Q: The target is an EF-hand domain-containing protein from Rhodobacterales, possibly a single domain of it.

Target sequence: MSYTEADIRIEALKELDASPTGTLTTAELITLLEARLSPTGQDAEILDDRSDTYFSQKVRNLVSHKDQSTSLQTRGLAIYNGDNESWTITDKGRAEVAALT

Starting nanobody, numbered sequentially: QVQLQESGGGLVQPGGSLRLSCAASGSTSNIYLMGWYRQVPGKERELVATIRSNGSPNFADSARGRFTISRGNAKNTVYLQMNNLKPEDTAVYYCWSISLGGGITKTWGQGTQVTVSS

A model of the two together, with the target as the first chain:
């Protein structure tokens, strides 16, 4: 299954909402999303002998693109902390997840 | 550390049902995600179903509509109810878990054989 960056934003927000603390590192998000979404095809392909796949790079792109108008942070849904490379969901983010279900 | 023990596998006829159980023990308070993968010899493990600590399930397309996943009252046991079993469901079924808290820990059970054959 291949996923767009927009798909990854939604699924990451759901994961943050479901987490015990509302906080997950980028590495934790990659692990949890890979386990739950089971990416295949191009998303499972390894990038240039790196430890990343196309899928994990899309999760990392949440950080690289955090200042874009569509990002979790600019929309006020989650806050990125660079000190420990983590995302924390906001109250607005929890409301967004609730509206999806 | 978390230990996982599967049970409930066996031989069943096509169209039959089985219920798999996975009991977690050890440091279980930080378990966030549990679930089931299956593996046919010579192939990679494939996702069957997951369940979060809050009870939210997720299913692979092959399982959707035929299988259900649930947690026991203590949240340390996970059940996979498999209905309308087909020969292609024959595999070793592995319980697995992900714990958060002080890092990411993945744990796999030893597996239980499910065989669907007439």

A: The structures are models, and each verdict on stronger, weaker or equal binding comes from computation, not measurement.

Q: What does R52H, in the binder's CDR2, do?

A: Predicted binding is essentially unchanged, so the parent stays. Arginine forms a salt bridge with target E15 but also sits near the like charge of target R36. Histidine hydrogen-bonds to E15, still touches target A18 and leaves R36 alone. Giving up an attraction along with a repulsion may roughly balance out.

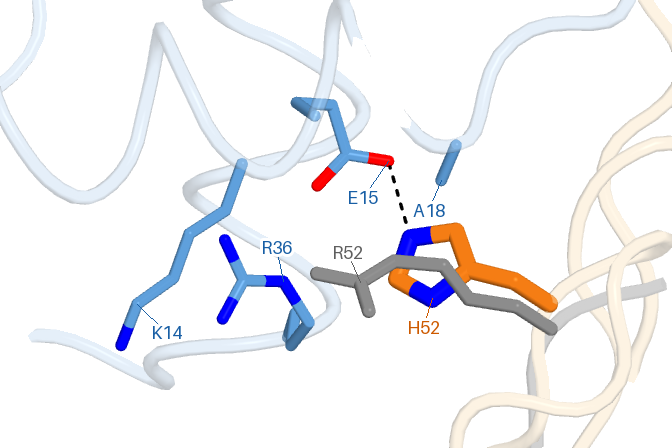
R52H near target E15, A18 and R36, with the old side chain gray, the new one orange and target residues blue. Each close-up shows one of several predicted models, with close polar atoms joined by dashes; the text counts only contacts that most of the models share.

Q: How about Y32H in CDR1 together with R52M?

A: This mutant comes out ahead in the prediction and becomes the parent. Histidine keeps tyrosine's hydrogen bond to the target's E15 side chain and its contact with A18, but not those with the E15 backbone, S19, P20 or L32. Methionine gives up the salt bridge and lies against target K14, E15 and R36. An uncharged chain may suit that mixture of charges, though this mutant cannot separate the two substitutions.

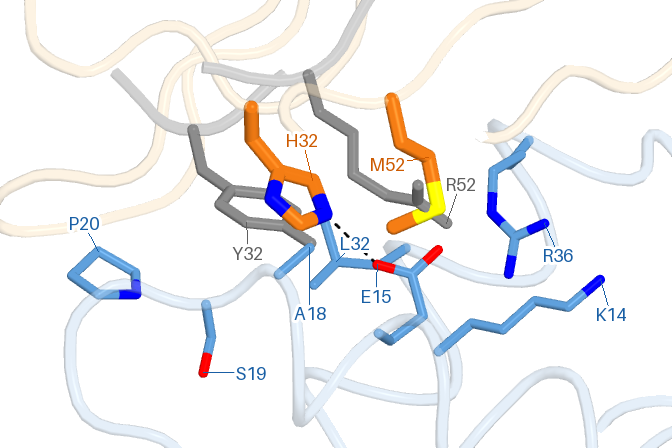
Y32H and R52M with target K14, E15, A18, S19, P20, L32 and R36.

Q: What happens with L100M in CDR3?

A: It makes little difference to predicted binding and is not kept. Leucine touches target S19, P20 and L32, while methionine retains only L32. Both are flexible and nonpolar, which may be enough here.

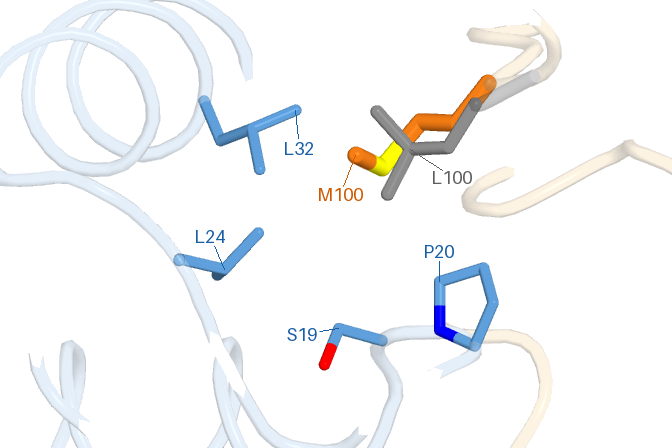
L100M beside target S19, P20, L24 and L32.

Q: And L33R in CDR1?

A: Predicted binding is sharply reduced, and the parent stands. Leucine rests against target R36, whereas the mutant cannot be placed reliably on the target. Putting a positive charge beside that arginine is a plausible cause, as is the longer side chain.

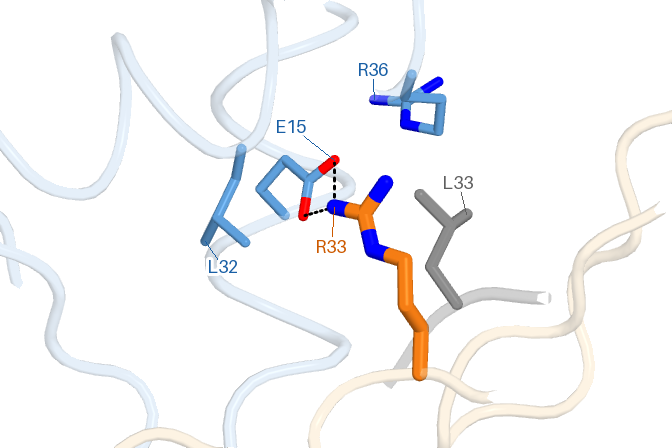
L33R with target E15, L32 and R36.

Q: What does S53I in CDR2 bring?

A: It is predicted to boost binding and is carried forward. Serine only grazes target A18, while isoleucine settles against both A18 and P20, small nonpolar residues that probably favor a hydrocarbon partner. Binder L33 also picks up target L32 and binder I98 picks up target T31, although binder H32 loses its hydrogen bond to E15.

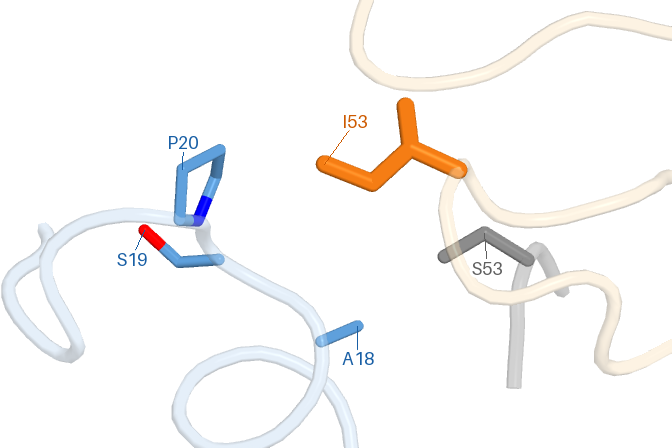
S53I next to target A18, S19 and P20.

Q: How does L100Y compare with this parent?

A: It comes out behind in the prediction and is dropped. Leucine now touches target E28 and L32; tyrosine keeps L32 but reaches to S19, P20 and L24. Some hydrogen bonds appear elsewhere, yet binder I53 loses target A18 and P20. The ring may shift the binder at the expense of that nonpolar patch.

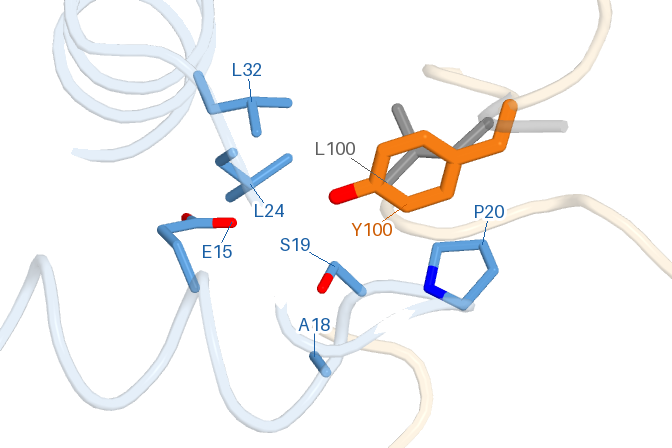
L100Y with target E15, A18, S19, P20, L24 and L32, the old binder overlaid on the new pose.

Q: And L100G?

A: The prediction shows a large loss of binding, so leucine stays. No dependable model of the complex emerges. Glycine removes the side chain that meets target E28 and L32, and it may also loosen CDR3.

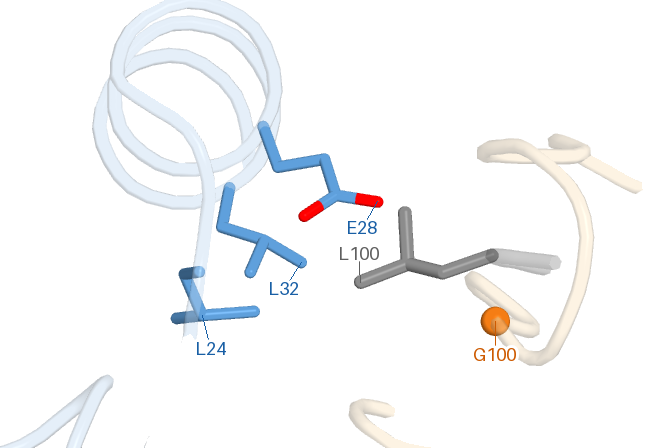
L100G near target L24, E28 and L32.

Q: What if H32Y and M52R restore those two starting residues?

A: Predicted binding is reduced, and neither is kept. Histidine touches target S19 and P20 in the parent; tyrosine adds L32 and a hydrogen bond to E15. Arginine regains the E15 salt bridge, along with its uneasy closeness to target R36. Binder I53 again loses target A18 and P20. The added polar contacts apparently fail to cover these costs, though the share of each substitution is unknown.

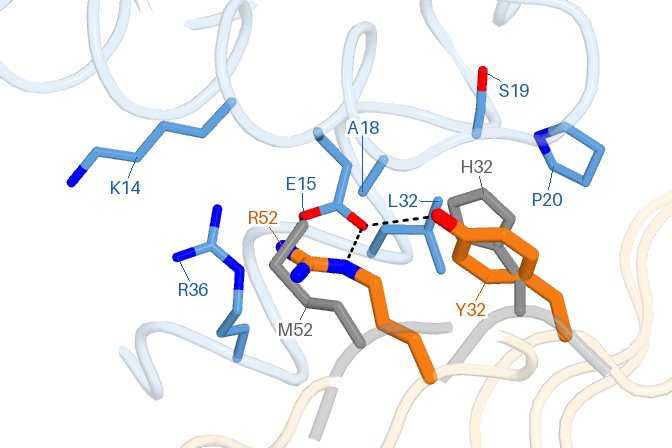
H32Y and M52R with target K14, E15, A18, S19, P20, L32 and R36.

Q: What about T50S in CDR2?

A: It is predicted to diminish binding, so threonine remains. Threonine just brushes target A35 and R36, and serine hydrogen-bonds to the R36 backbone. However, binder L33 lets go of target L32, and binder I53 of A18 and P20. Threonine's methyl group may help hold the arrangement that allows those contacts.

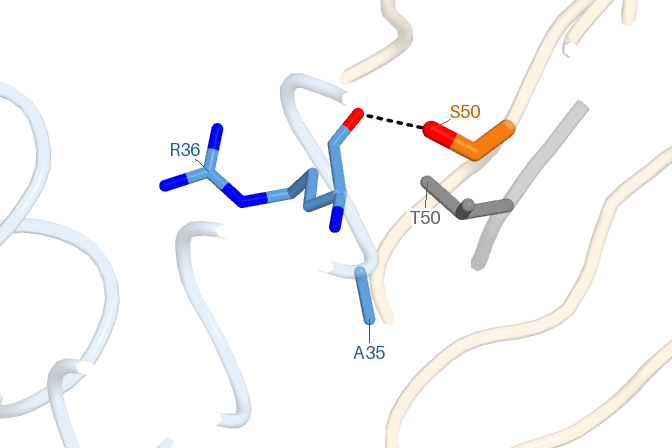
T50S beside target A35 and R36.

Q: How does I53L fare?

A: It comes out about level in the prediction, and the parent keeps isoleucine. Leucine still touches target P20, though no longer A18. Nonpolar bulk near the proline seems to matter more than the exact branching.

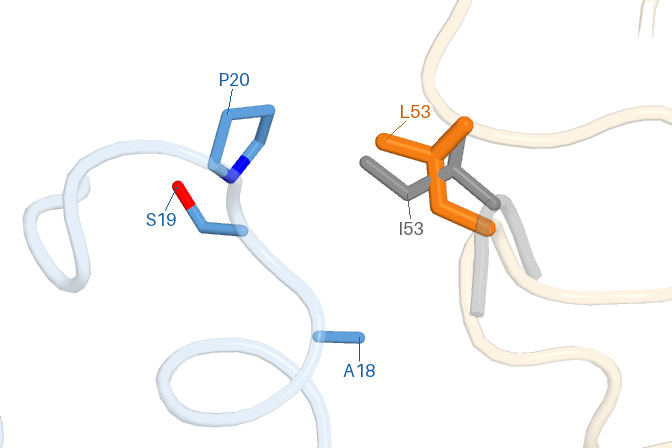
I53L with target A18, S19 and P20.

Q: What is the effect of L100K?

A: Predicted binding drops steeply, and the mutant is set aside. Lysine might in principle pair with target E28, which leucine touches, but the modelling finds no trustworthy placement for the binder. A charge may be a poor substitute for leucine's nonpolar contact with target L32.

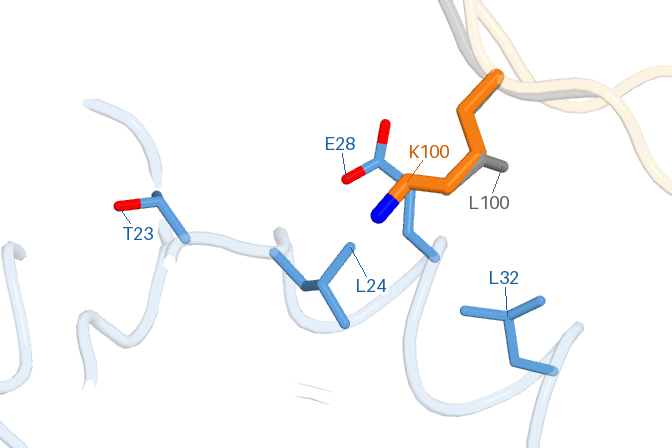
L100K overlaid on the parent's pose, with target T23, L24, E28 and L32.

Q: And T50I combined with I104Y in CDR3?

A: The pair falls far behind in the prediction and is discarded. In the parent, binder T50 lightly meets target A35 and R36, while binder I104 lies along the helix at target A27, E28 and T31. The mutant's position on the target is uncertain. Both substitutions add bulk, so crowding is possible, but either or both could be responsible.

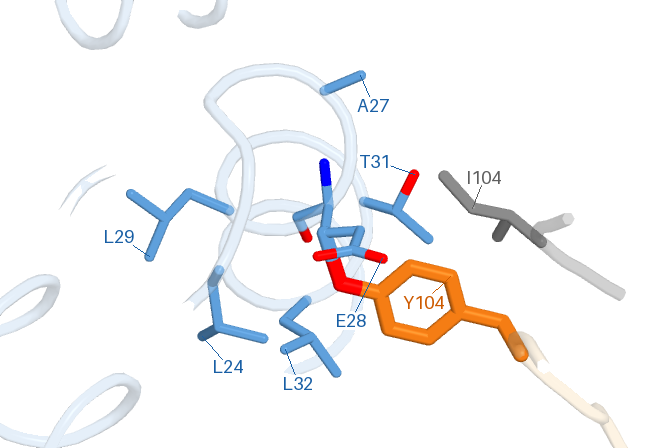
I104Y with target L24, A27, E28, L29, T31 and L32.

Q: What does N58G in CDR2 do?

A: Predicted binding is improved, making this mutant the parent. Asparagine touches target R36 and hydrogen-bonds to its backbone, whereas glycine has no lasting contact with the target. The contacts don't explain the gain. Removing the side chain might let neighboring residues settle better, but that is conjecture.

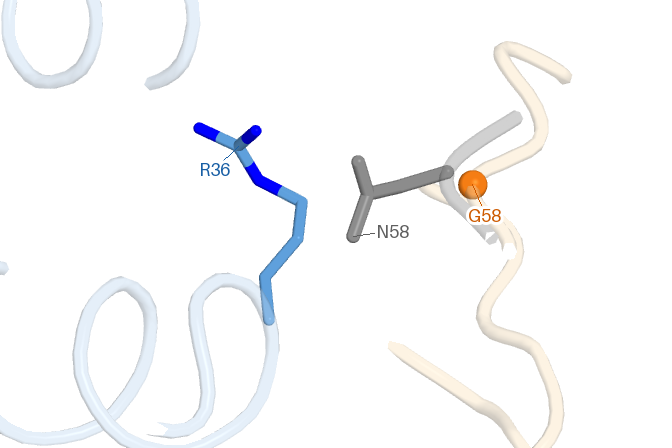
N58G near target R36.

Q: How about L33Y?

A: It is predicted to diminish binding greatly, so leucine stays. Leucine now fits against target L32, A35 and R36. Tyrosine trades A35 for E15 and hydrogen-bonds to the L32 backbone, while binder I53, N54 and I98 lose target P20, A18 and T31, respectively. As with arginine, a larger, more polar side chain seems ill suited to this central spot.

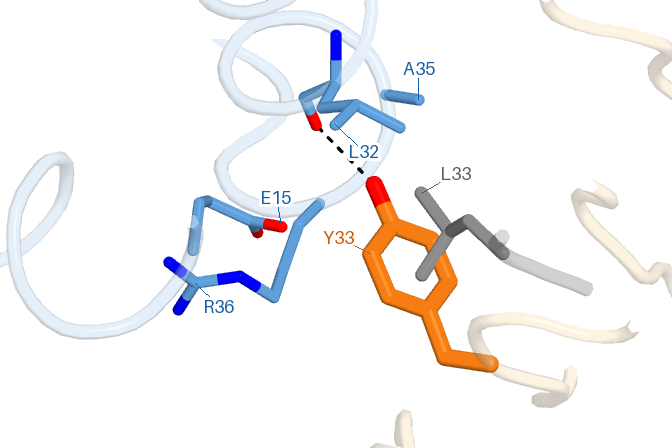
L33Y among target E15, L32, A35 and R36.

Q: What comes of M52Q with L100H?

A: Predicted binding is much reduced, and the parent is retained. Methionine contacts target E15 and R36, and leucine contacts target E28, but the mutant yields no credible binding arrangement. Both substitutions make a nonpolar side chain polar, which may be the trouble, although their effects cannot be told apart.

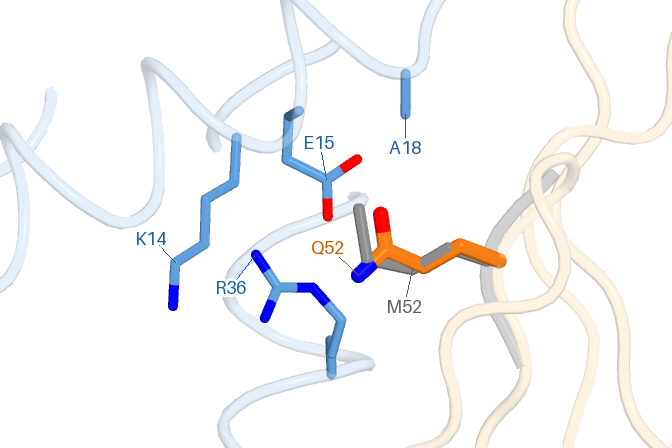
M52Q overlaid on the parent's pose, with target K14, E15, A18 and R36.

Q: And M52R by itself?

A: It comes out behind in the prediction, so methionine stays. Methionine simply leans on target E15 and R36; arginine forms the salt bridge with E15 but brings its charge close to R36. Binder L33 also loses target A35, and binder I53 loses A18. Since histidine earlier only matched arginine, methionine's advantage probably involves its nonpolar fit as well as its lack of charge.

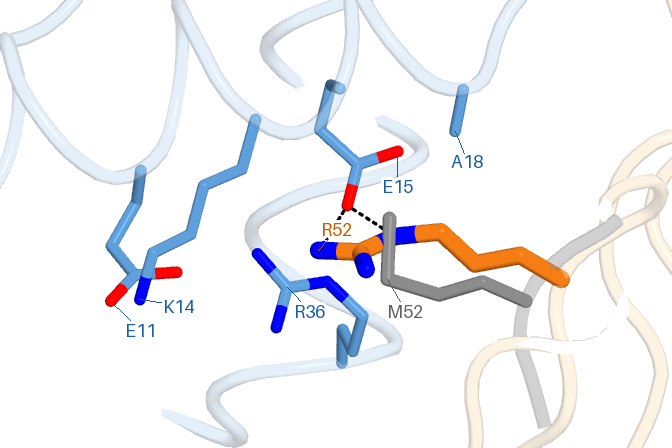
M52R with target E11, K14, E15, A18 and R36.

Q: What about H32Y together with L100I?

A: This mutant trails by a wide margin in the prediction and is not adopted. Tyrosine keeps histidine's contacts with target S19 and L32, adds A18, and hydrogen-bonds to the E15 side chain and backbone. Isoleucine touches target P20 and L32 instead of E28. Meanwhile binder L33 loses target L32 and A35, and binder I53 loses A18. Those losses may outweigh the new bonds, but neither substitution can be singled out.

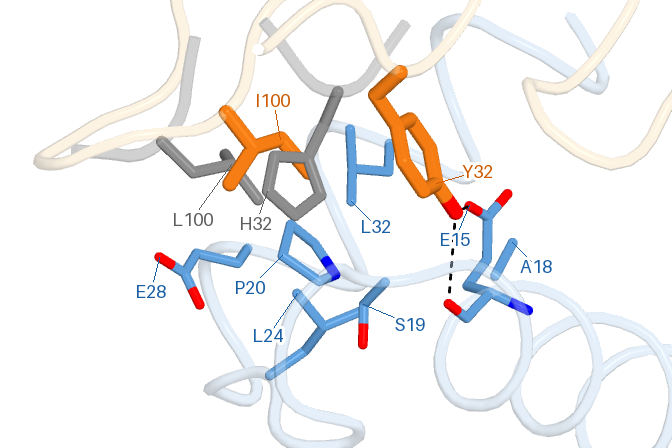
H32Y and L100I with target E15, A18, S19, P20, L24, E28 and L32.

Q: What does I98L in CDR3 change?

A: Predicted binding is reduced, and isoleucine is kept. Both side chains touch target T31 and L32, so the direct contacts offer little explanation. Binder L100 gains target L32 while binder L33 loses it, suggesting that the different branching rearranges the cluster around that residue.

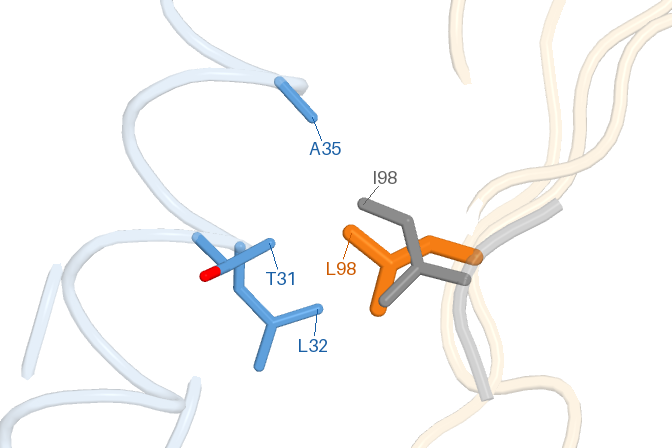
I98L against target T31, L32 and A35.

Q: And H32Q with M52K?

A: The pair is predicted to diminish binding severely, leaving the parent in place. Histidine rests on target S19 and L32, but glutamine only skims them and P20. Lysine keeps methionine's contacts with target E15 and R36 and adds A18, yet it sets a positive charge near R36 without forming a salt bridge. Binder L33 loses target A35, and binder I53 loses A18. Looser contact and repulsion could both contribute.

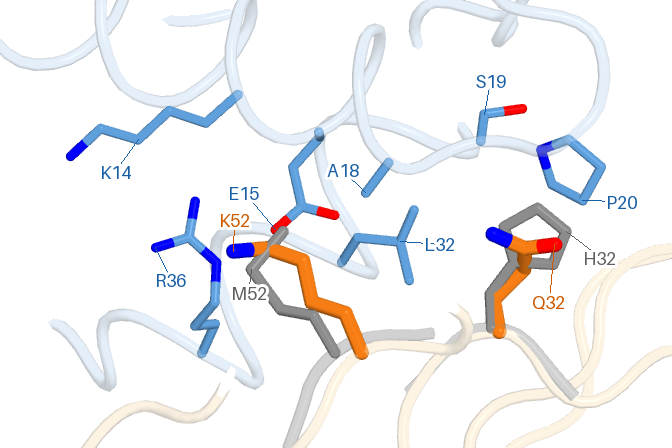
H32Q and M52K with target K14, E15, A18, S19, P20, L32 and R36.

Q: Which design is best overall?

A: The one carrying Y32H, R52M, S53I and N58G. Its predicted binding is far better than that of the starting nanobody, though the modelled interface is only moderately certain.

Final sequence: QVQLQESGGGLVQPGGSLRLSCAASGSTSNIHLMGWYRQVPGKERELVATIMINGSPGFADSARGRFTISRGNAKNTVYLQMNNLKPEDTAVYYCWSISLGGGITKTWGQGTQVTVSS

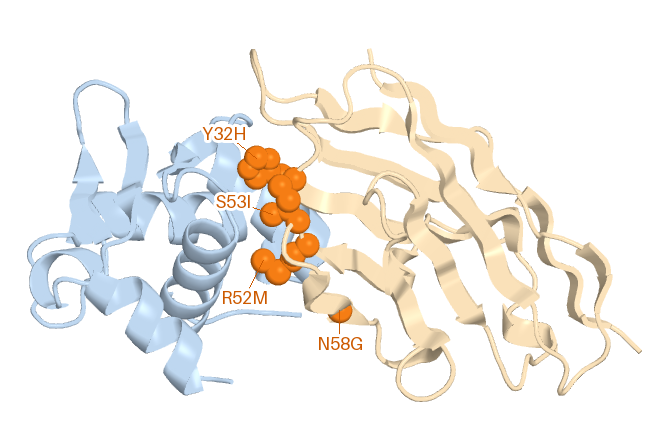
The whole final complex, with the target pale blue, the binder pale orange and the side chains that differ from the start as orange spheres.

Q: What does this target want from a binder?

A: The predictions favor well-fitted, mostly nonpolar side chains along the target helix that includes A27, E28, T31, L32, A35 and R36. Binder L33 and I98 meet target L32, while binder W96, L100 and I104 cover more of that helix. Leucine is preferred at binder position 33 and isoleucine at 98. Position 100 accepts leucine or methionine, but not glycine, lysine or tyrosine.

On the neighboring surface, the predictions favor methionine at binder position 52, between target E15 and R36, and isoleucine or leucine at 53, against target P20. Threonine does better than serine at binder position 50, and glycine better than asparagine at 58. Histidine at binder position 32 belongs to the best combination, but its own contribution is never isolated.

The things to avoid are positive charge near target R36, a bulky ring at binder position 33 or 100, and new hydrogen bonds or salt bridges that come at the cost of nonpolar contact with target A18, P20, L32 and A35.